# Side-chain substitutions in a minibinder against an FMN-binding domain

The target was an FMN-binding domain-containing protein from Actinomycetes.

Target sequence: MTGTATGRVSSTPYGPVQVAVTMVKGRITGIRALRTPTDAARSRQIAAMAVPRLTREALDAQGAGIDAVSGASYTSQGYVQSLQSALDRAGARAH

Starting minibinder: MPRLSSEEAGDLAALALRAEVSQPDPSPAAARRALRSVIRRLSGDKERFLHRLMRRIRAFRRRFPGAERRHPEVFEAYDEVLDEHFGY

This is the structural model for those sequences.
């Protein structure tokens, strides 16, 4: 599969998380955070710290089977859920 | 002490924040104490409590956008207690 797939919005208590995945020949080449929790200054700080780390982990793992970032439990969970749904959508289009 | 459902706890915690920021001299310590008191009484689901509380705070921020600007330390006090008990 080559192209971009957008994950479902994952709802967390602190706000939504949504990612899109870019794939080339079945390999993840990029992940873009479309939505992250922004309501509180703390939520913005956590997302700014956690999202780049989660993206690196997901690229290294080539999937959503990654560790949560310490101190960012809900943001990590939201990221993983949205990423998995993006990958599922990408896989469904290939089948 | 009386137990609180997730919805009751969320509503009370939101009311306590609004009440504190409306004081002539808002106190971060008083806000922390109020939130901790509500959390101690919580008997319902914590994620449902957080969803309810955060929805109420979002509505408060929209209606009164200057409140956090005038009293950021009170909002920070809530953030610290929530992080301490539930994480982010």
């Amino acid at each position: 599969m080559t192209g971009t797939a957008t994950g479902r919005v994952s709802s967390t208590p602190y706000g939504p998380v949504q990612v899109a995945v870019t794939m080339v020949k079945g390999r993840i080449t990029g992940i873009r955070a479309l939505r992250t929790p922004t309501d509180a200054a703390r939520s913005r700080q956590i997302a700014a710290m956690a999202v780049p780390r989660l993206t690196r982990e997901a690229l290294d793992a080539q999937g959503a089977g990654i560790d949560a970032v310490s101190g960012a439990s809900y943001t990590s969970q939201g990221y993983v859920q949205s990423l998995q749904s993006a990958l599922d959508r990408a896989g469904a289009r290939a089948h | 002490m009386p137990r609180l459902s997730s919805e009751e706890a969320g509503d009370l915690a939101a009311l306590a924040l609004r009440a504190e920021v409306s004081q002539p001299d808002p106190s971060p310590a008083a806000a922390r104490r109020a939130l901790r008191s509500v959390i101690r009484r919580l008997s319902g689901d914590k994620e449902r409590f957080l969803h309810r509380l955060m929805r109420r705070i979002r509505a408060f921020r929209r209606r009164f956008p200057g409140a956090e600007r005038r009293h950021p330390e009170v909002f920070e006090a809530y953030d610290e207690v929530l992080d301490e008990h539930f994480g982010y």

All structures and outcomes described here were computed predictions and may not reflect real binding.

## Trial 1: R61K

R61K, in the binder's third helix, left the ranking about the same. Arginine had hydrogen-bonded to the backbone of target Asp39 and touched Ala40. Lysine, also long and positively charged, kept the bond but lost the Ala40 contact. The starting design remained the parent sequence.

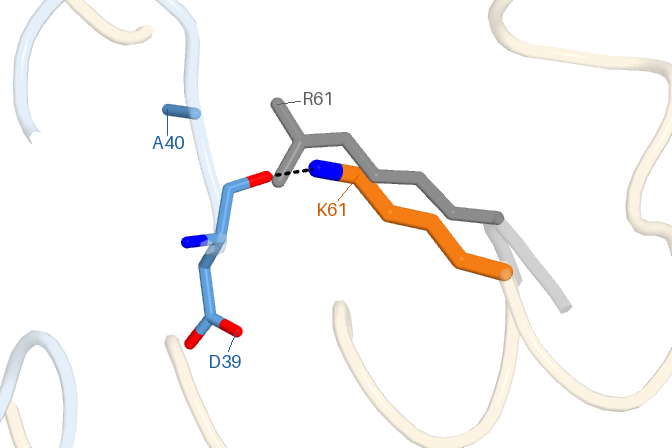
R61K beside target Asp39 and Ala40, with the old side chain gray, the new one orange and target residues blue. The close-ups each come from a single predicted structure, whose polar contacts are dashed; only those that persist from model to model count as bonds in the text.

## Trial 2: Y88S

Y88S, at the binder's C-terminus, ranked lower and was dropped. Tyrosine had rested against target Tyr14, Arg42, Ser43 and Ile46, while its backbone bonded to those of Tyr74 and Thr75. The serine variant could not be placed reliably, suggesting that the ring anchored the tail.

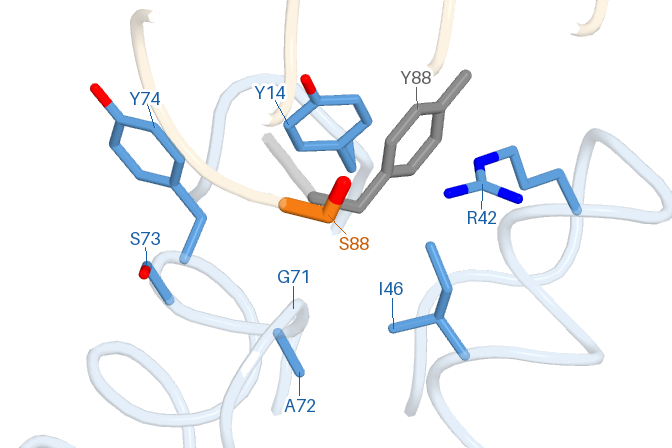
Y88S among target Tyr14, Arg42, Ile46 and Gly71 to Tyr74.

## Trial 3: R58T

R58T, in the third helix, was expected to hurt and was discarded. Arginine had formed a salt bridge with target Asp39. Short, neutral threonine cannot replace that pairing, which may explain why the variant's position on the target was uncertain.

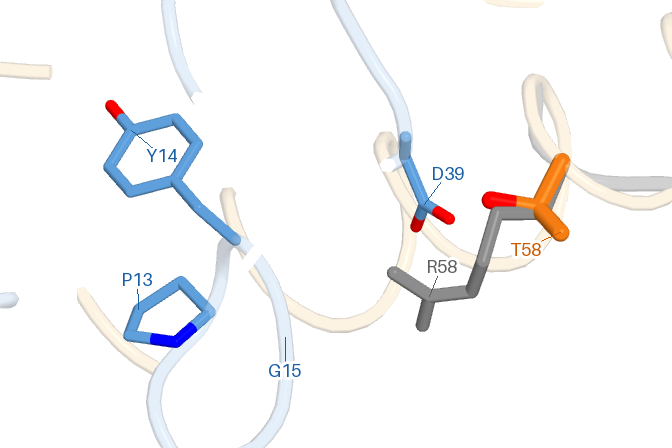
R58T, laid onto the parent's pose, near target Pro13, Tyr14, Gly15 and Asp39.

## Trial 4: H51Y

H51Y, in the same helix, gave a better predicted binder and became the parent sequence. Like histidine, tyrosine lay against target Thr12 and Pro13, but it added hydrogen bonds to the side chain and backbone of Ser11. Its longer reach probably suited this loop, although binder Glu47 lost contact with target Pro13.

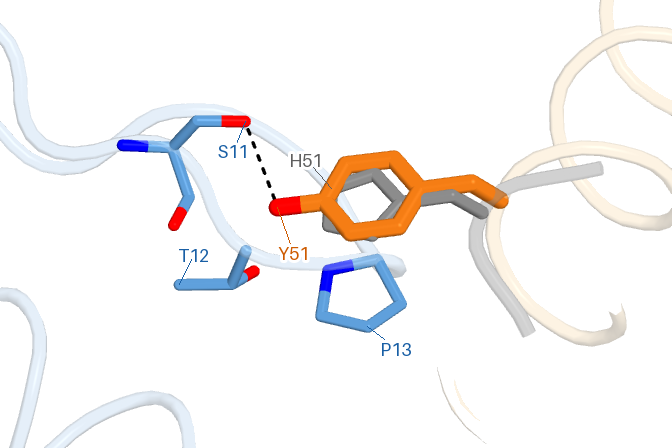
H51Y beside target Ser11, Thr12 and Pro13.

## Trial 5: Y51M

Y51M was less likely to bind, by the model, so tyrosine stayed. Methionine, lacking both ring and hydroxyl, touched only target Pro13 and gave up Ser11 and Thr12. Binder Glu47 regained its contact with target Pro13, apparently too little to compensate.

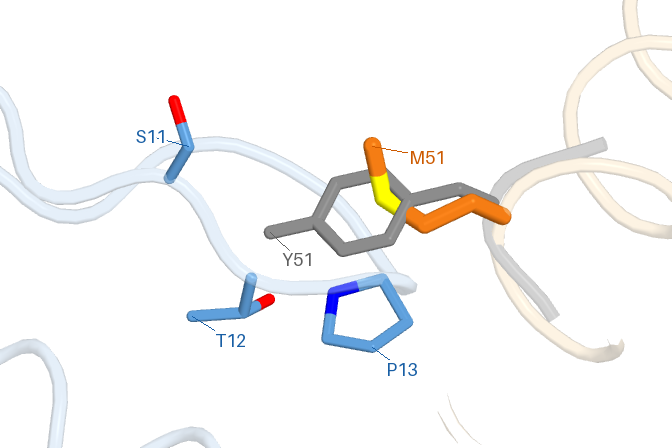
Y51M beside target Ser11, Thr12 and Pro13.

## Trial 6: E47F

E47F, a turn earlier in the helix, ranked lower and was set aside. Both side chains touched target Tyr74, but with phenylalanine, binder Tyr88 lost its backbone-to-backbone bond with target Thr75. The bulky ring may have disturbed the seating of the tail.

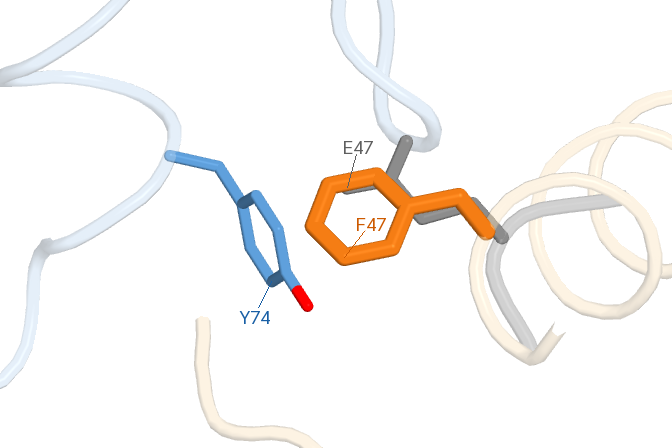
E47F beside target Tyr74.

## Trial 7: D83L

D83L, in the fourth helix, was expected to be a far weaker binder and was rejected. Aspartate had formed a salt bridge with target Arg42. Leucine offers no complementary charge, a likely reason why the model found no dependable arrangement for the complex.

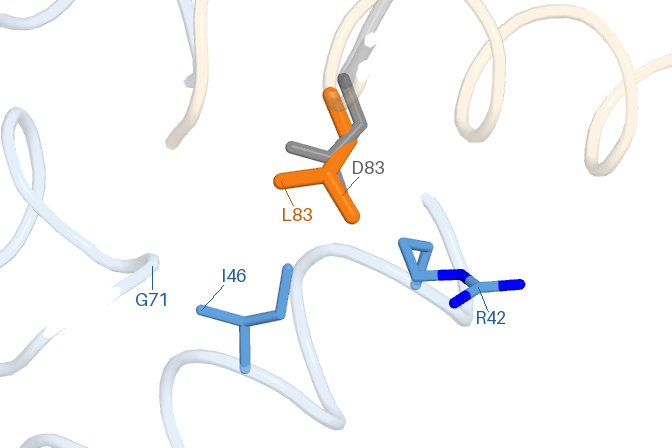
D83L near target Arg42, Ile46 and Gly71.

## Trial 8: Y51S

Y51S ranked far lower than the parent sequence and was not kept. Tyrosine had spanned target Ser11 to Pro13, whereas the serine variant had no reliable placement. A hydroxyl alone seemed insufficient without the ring to extend it and cover the loop.

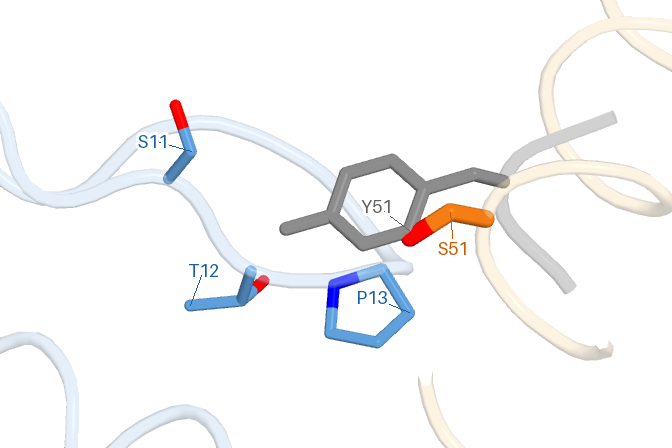
Y51S beside target Ser11, Thr12 and Pro13.

## Trial 9: R61Q

R61Q produced a poorer predicted binder, and arginine was retained. Glutamine only grazed target Asp39 and lost the hydrogen bond to its backbone. Since lysine had been tolerated, this position probably needed length, positive charge or both.

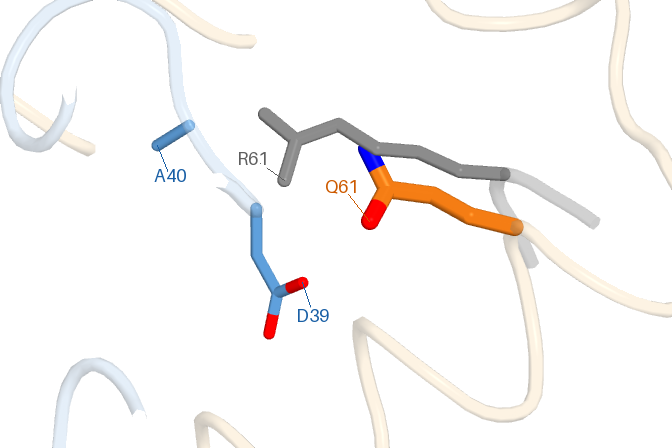
R61Q near target Asp39 and Ala40.

## Trial 10: E47T

E47T was expected to help and entered the parent sequence. Threonine kept glutamate's contact with target Tyr74 and added a hydrogen bond to it. Meanwhile, binder Tyr88 switched a backbone bond from target Tyr74 to Gly71. Together with the phenylalanine result, this suggested a preference for a compact, polar side chain.

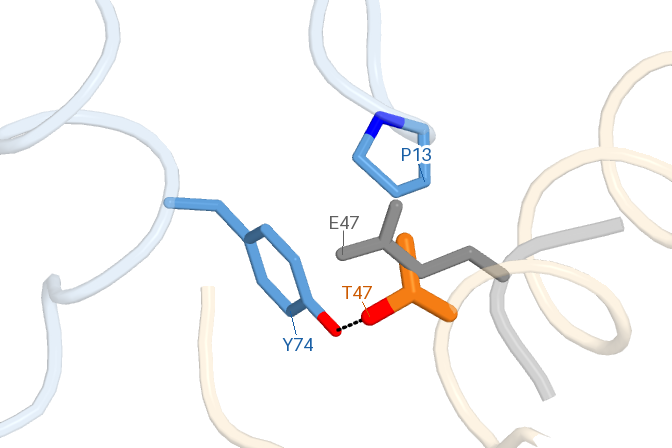
E47T near target Pro13 and Tyr74.

## Trial 11: Q23R and Y88F

Q23R and Y88F together ranked higher, and both were carried forward. Binder position 23, in a loop, made no lasting target contact with either side chain. Phenylalanine preserved tyrosine's contacts, including backbone bonds to target Gly71 and Thr75, so the hydroxyl appeared dispensable. Binder Asp79 gained a hydrogen bond to the target's Arg42 backbone, while binder Arg58 lost one to the target's Pro13 backbone. Neither substitution could be credited alone.

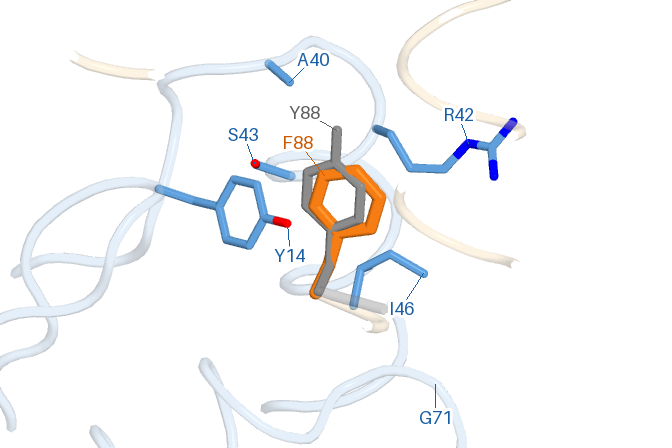
Y88F among target Tyr14, Ala40, Arg42, Ser43, Ile46 and Gly71.

## Trial 12: D79Q

D79Q, in the fourth helix, was far less likely to bind, by the model, and was discarded. Aspartate had touched target Arg42 and bonded to its backbone. With the longer, neutral glutamine, the binding mode became uncertain, perhaps because both fit and charge mattered here.

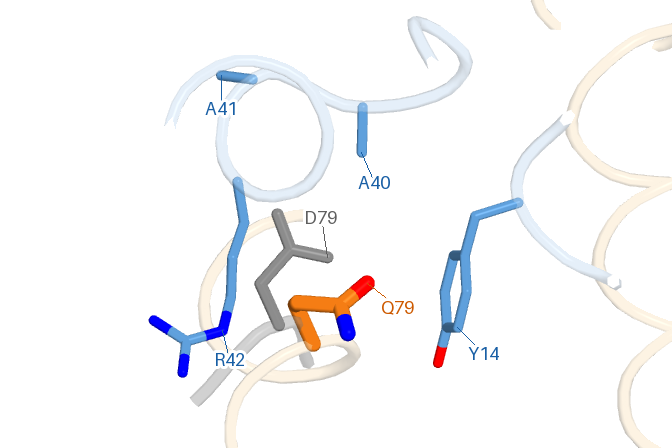
D79Q near target Tyr14, Ala40, Ala41 and Arg42.

## Trial 13: L50Q

L50Q, in the third helix, gave a much poorer predicted binder, so leucine stayed. Glutamine retained leucine's contacts with target Pro13, Tyr14 and Tyr74 and added hydrogen bonds to both tyrosines. Elsewhere, binder Arg58 and Phe88 gained bonds, while Thr47, Asp79 and Gly87 lost interactions. Burying a polar amide among these rings probably cost more than the new bonds repaid.

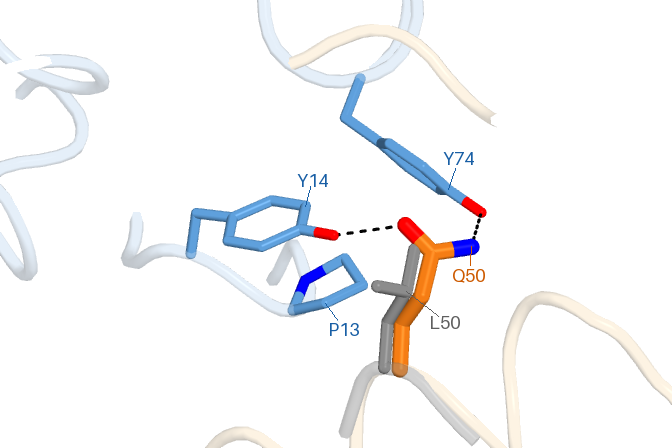
L50Q among target Pro13, Tyr14 and Tyr74.

## Trial 14: E80D

E80D, in the fourth helix, was expected to be a stronger binder and became the parent sequence. Glutamate had only brushed target Arg42, whereas aspartate formed a salt bridge with it. With the charge unchanged, the shorter side chain presumably positioned its carboxylate better.

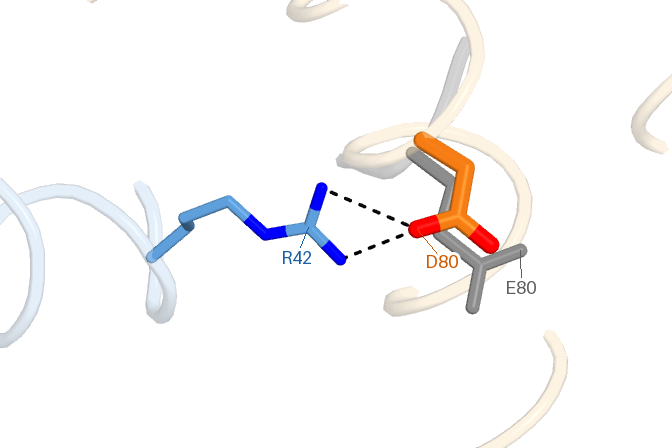
E80D beside target Arg42.

## Trial 15: L50E and F86W

L50E and F86W together ranked far lower, and neither was kept. Glutamate retained leucine's contacts and hydrogen-bonded to target Tyr14 and Tyr74. At the end of the fourth helix, Phe86 had made a backbone bond to target Ser73, but tryptophan made no persistent contact. Binder Met54, Glu76 and Gly87 also lost interactions. A buried charge at position 50 was a plausible cause, given L50Q, but the two effects could not be separated.

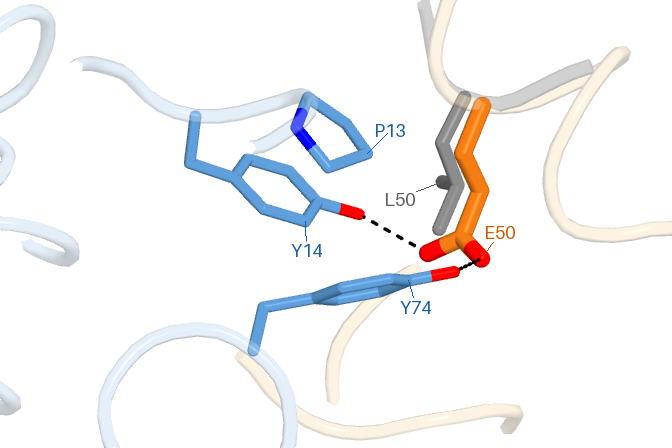
L50E among target Pro13, Tyr14 and Tyr74.

## Trial 16: A29R

A29R, in the second helix, made no appreciable difference to the ranking and was not adopted. Neither alanine nor arginine engaged the target steadily, consistent with a position outside the interface.

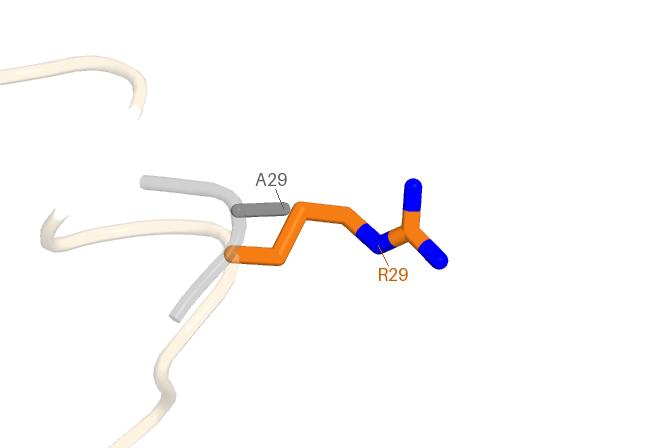
A29R, with no target residue close enough to be drawn.

## What the target favored

The best design carried Q23R, E47T, H51Y, E80D and Y88F. It ranked far higher than the start, and its interface was predicted with confidence.

Best design: MPRLSSEEAGDLAALALRAEVSRPDPSPAAARRALRSVIRRLSGDKTRFLYRLMRRIRAFRRRFPGAERRHPEVFEAYDDVLDEHFGF

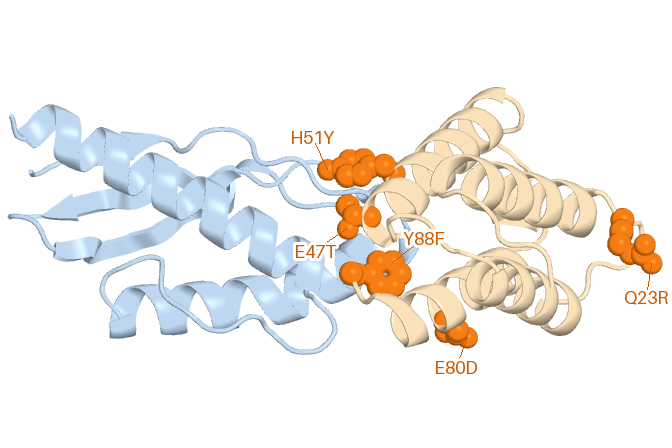
The final complex, with the target pale blue, the binder pale orange and side chains that differ from the start as orange spheres.

Along the binder's third helix, the predictions favored nonpolar Leu50 against target Pro13, Tyr14 and Tyr74, with Met54, which was never varied, alongside. Hydrogen bonds were favored on either side, from compact Thr47 to target Tyr74 and from aromatic Tyr51 to target Ser11 and Thr12. Target Asp39 was best met by long, basic side chains: arginine at binder position 58, and arginine or lysine at 61.

Around target Arg42, the model favored aspartates at binder positions 79, 80 and 83, accompanied by the untested Glu76. An aromatic ring at binder position 88 appeared to anchor the tail, with the backbone of residues 86 to 88 bonding to target Ser73, Tyr14, Gly71 and Thr75.

The predictions argued against a polar side chain at binder position 50, a bulky ring at 47, giving up the ring at 51 or 88, and neutral replacements at 58, 61, 79 or 83. Added hydrogen bonds seemed to help only where they left the nonpolar center of the interface intact.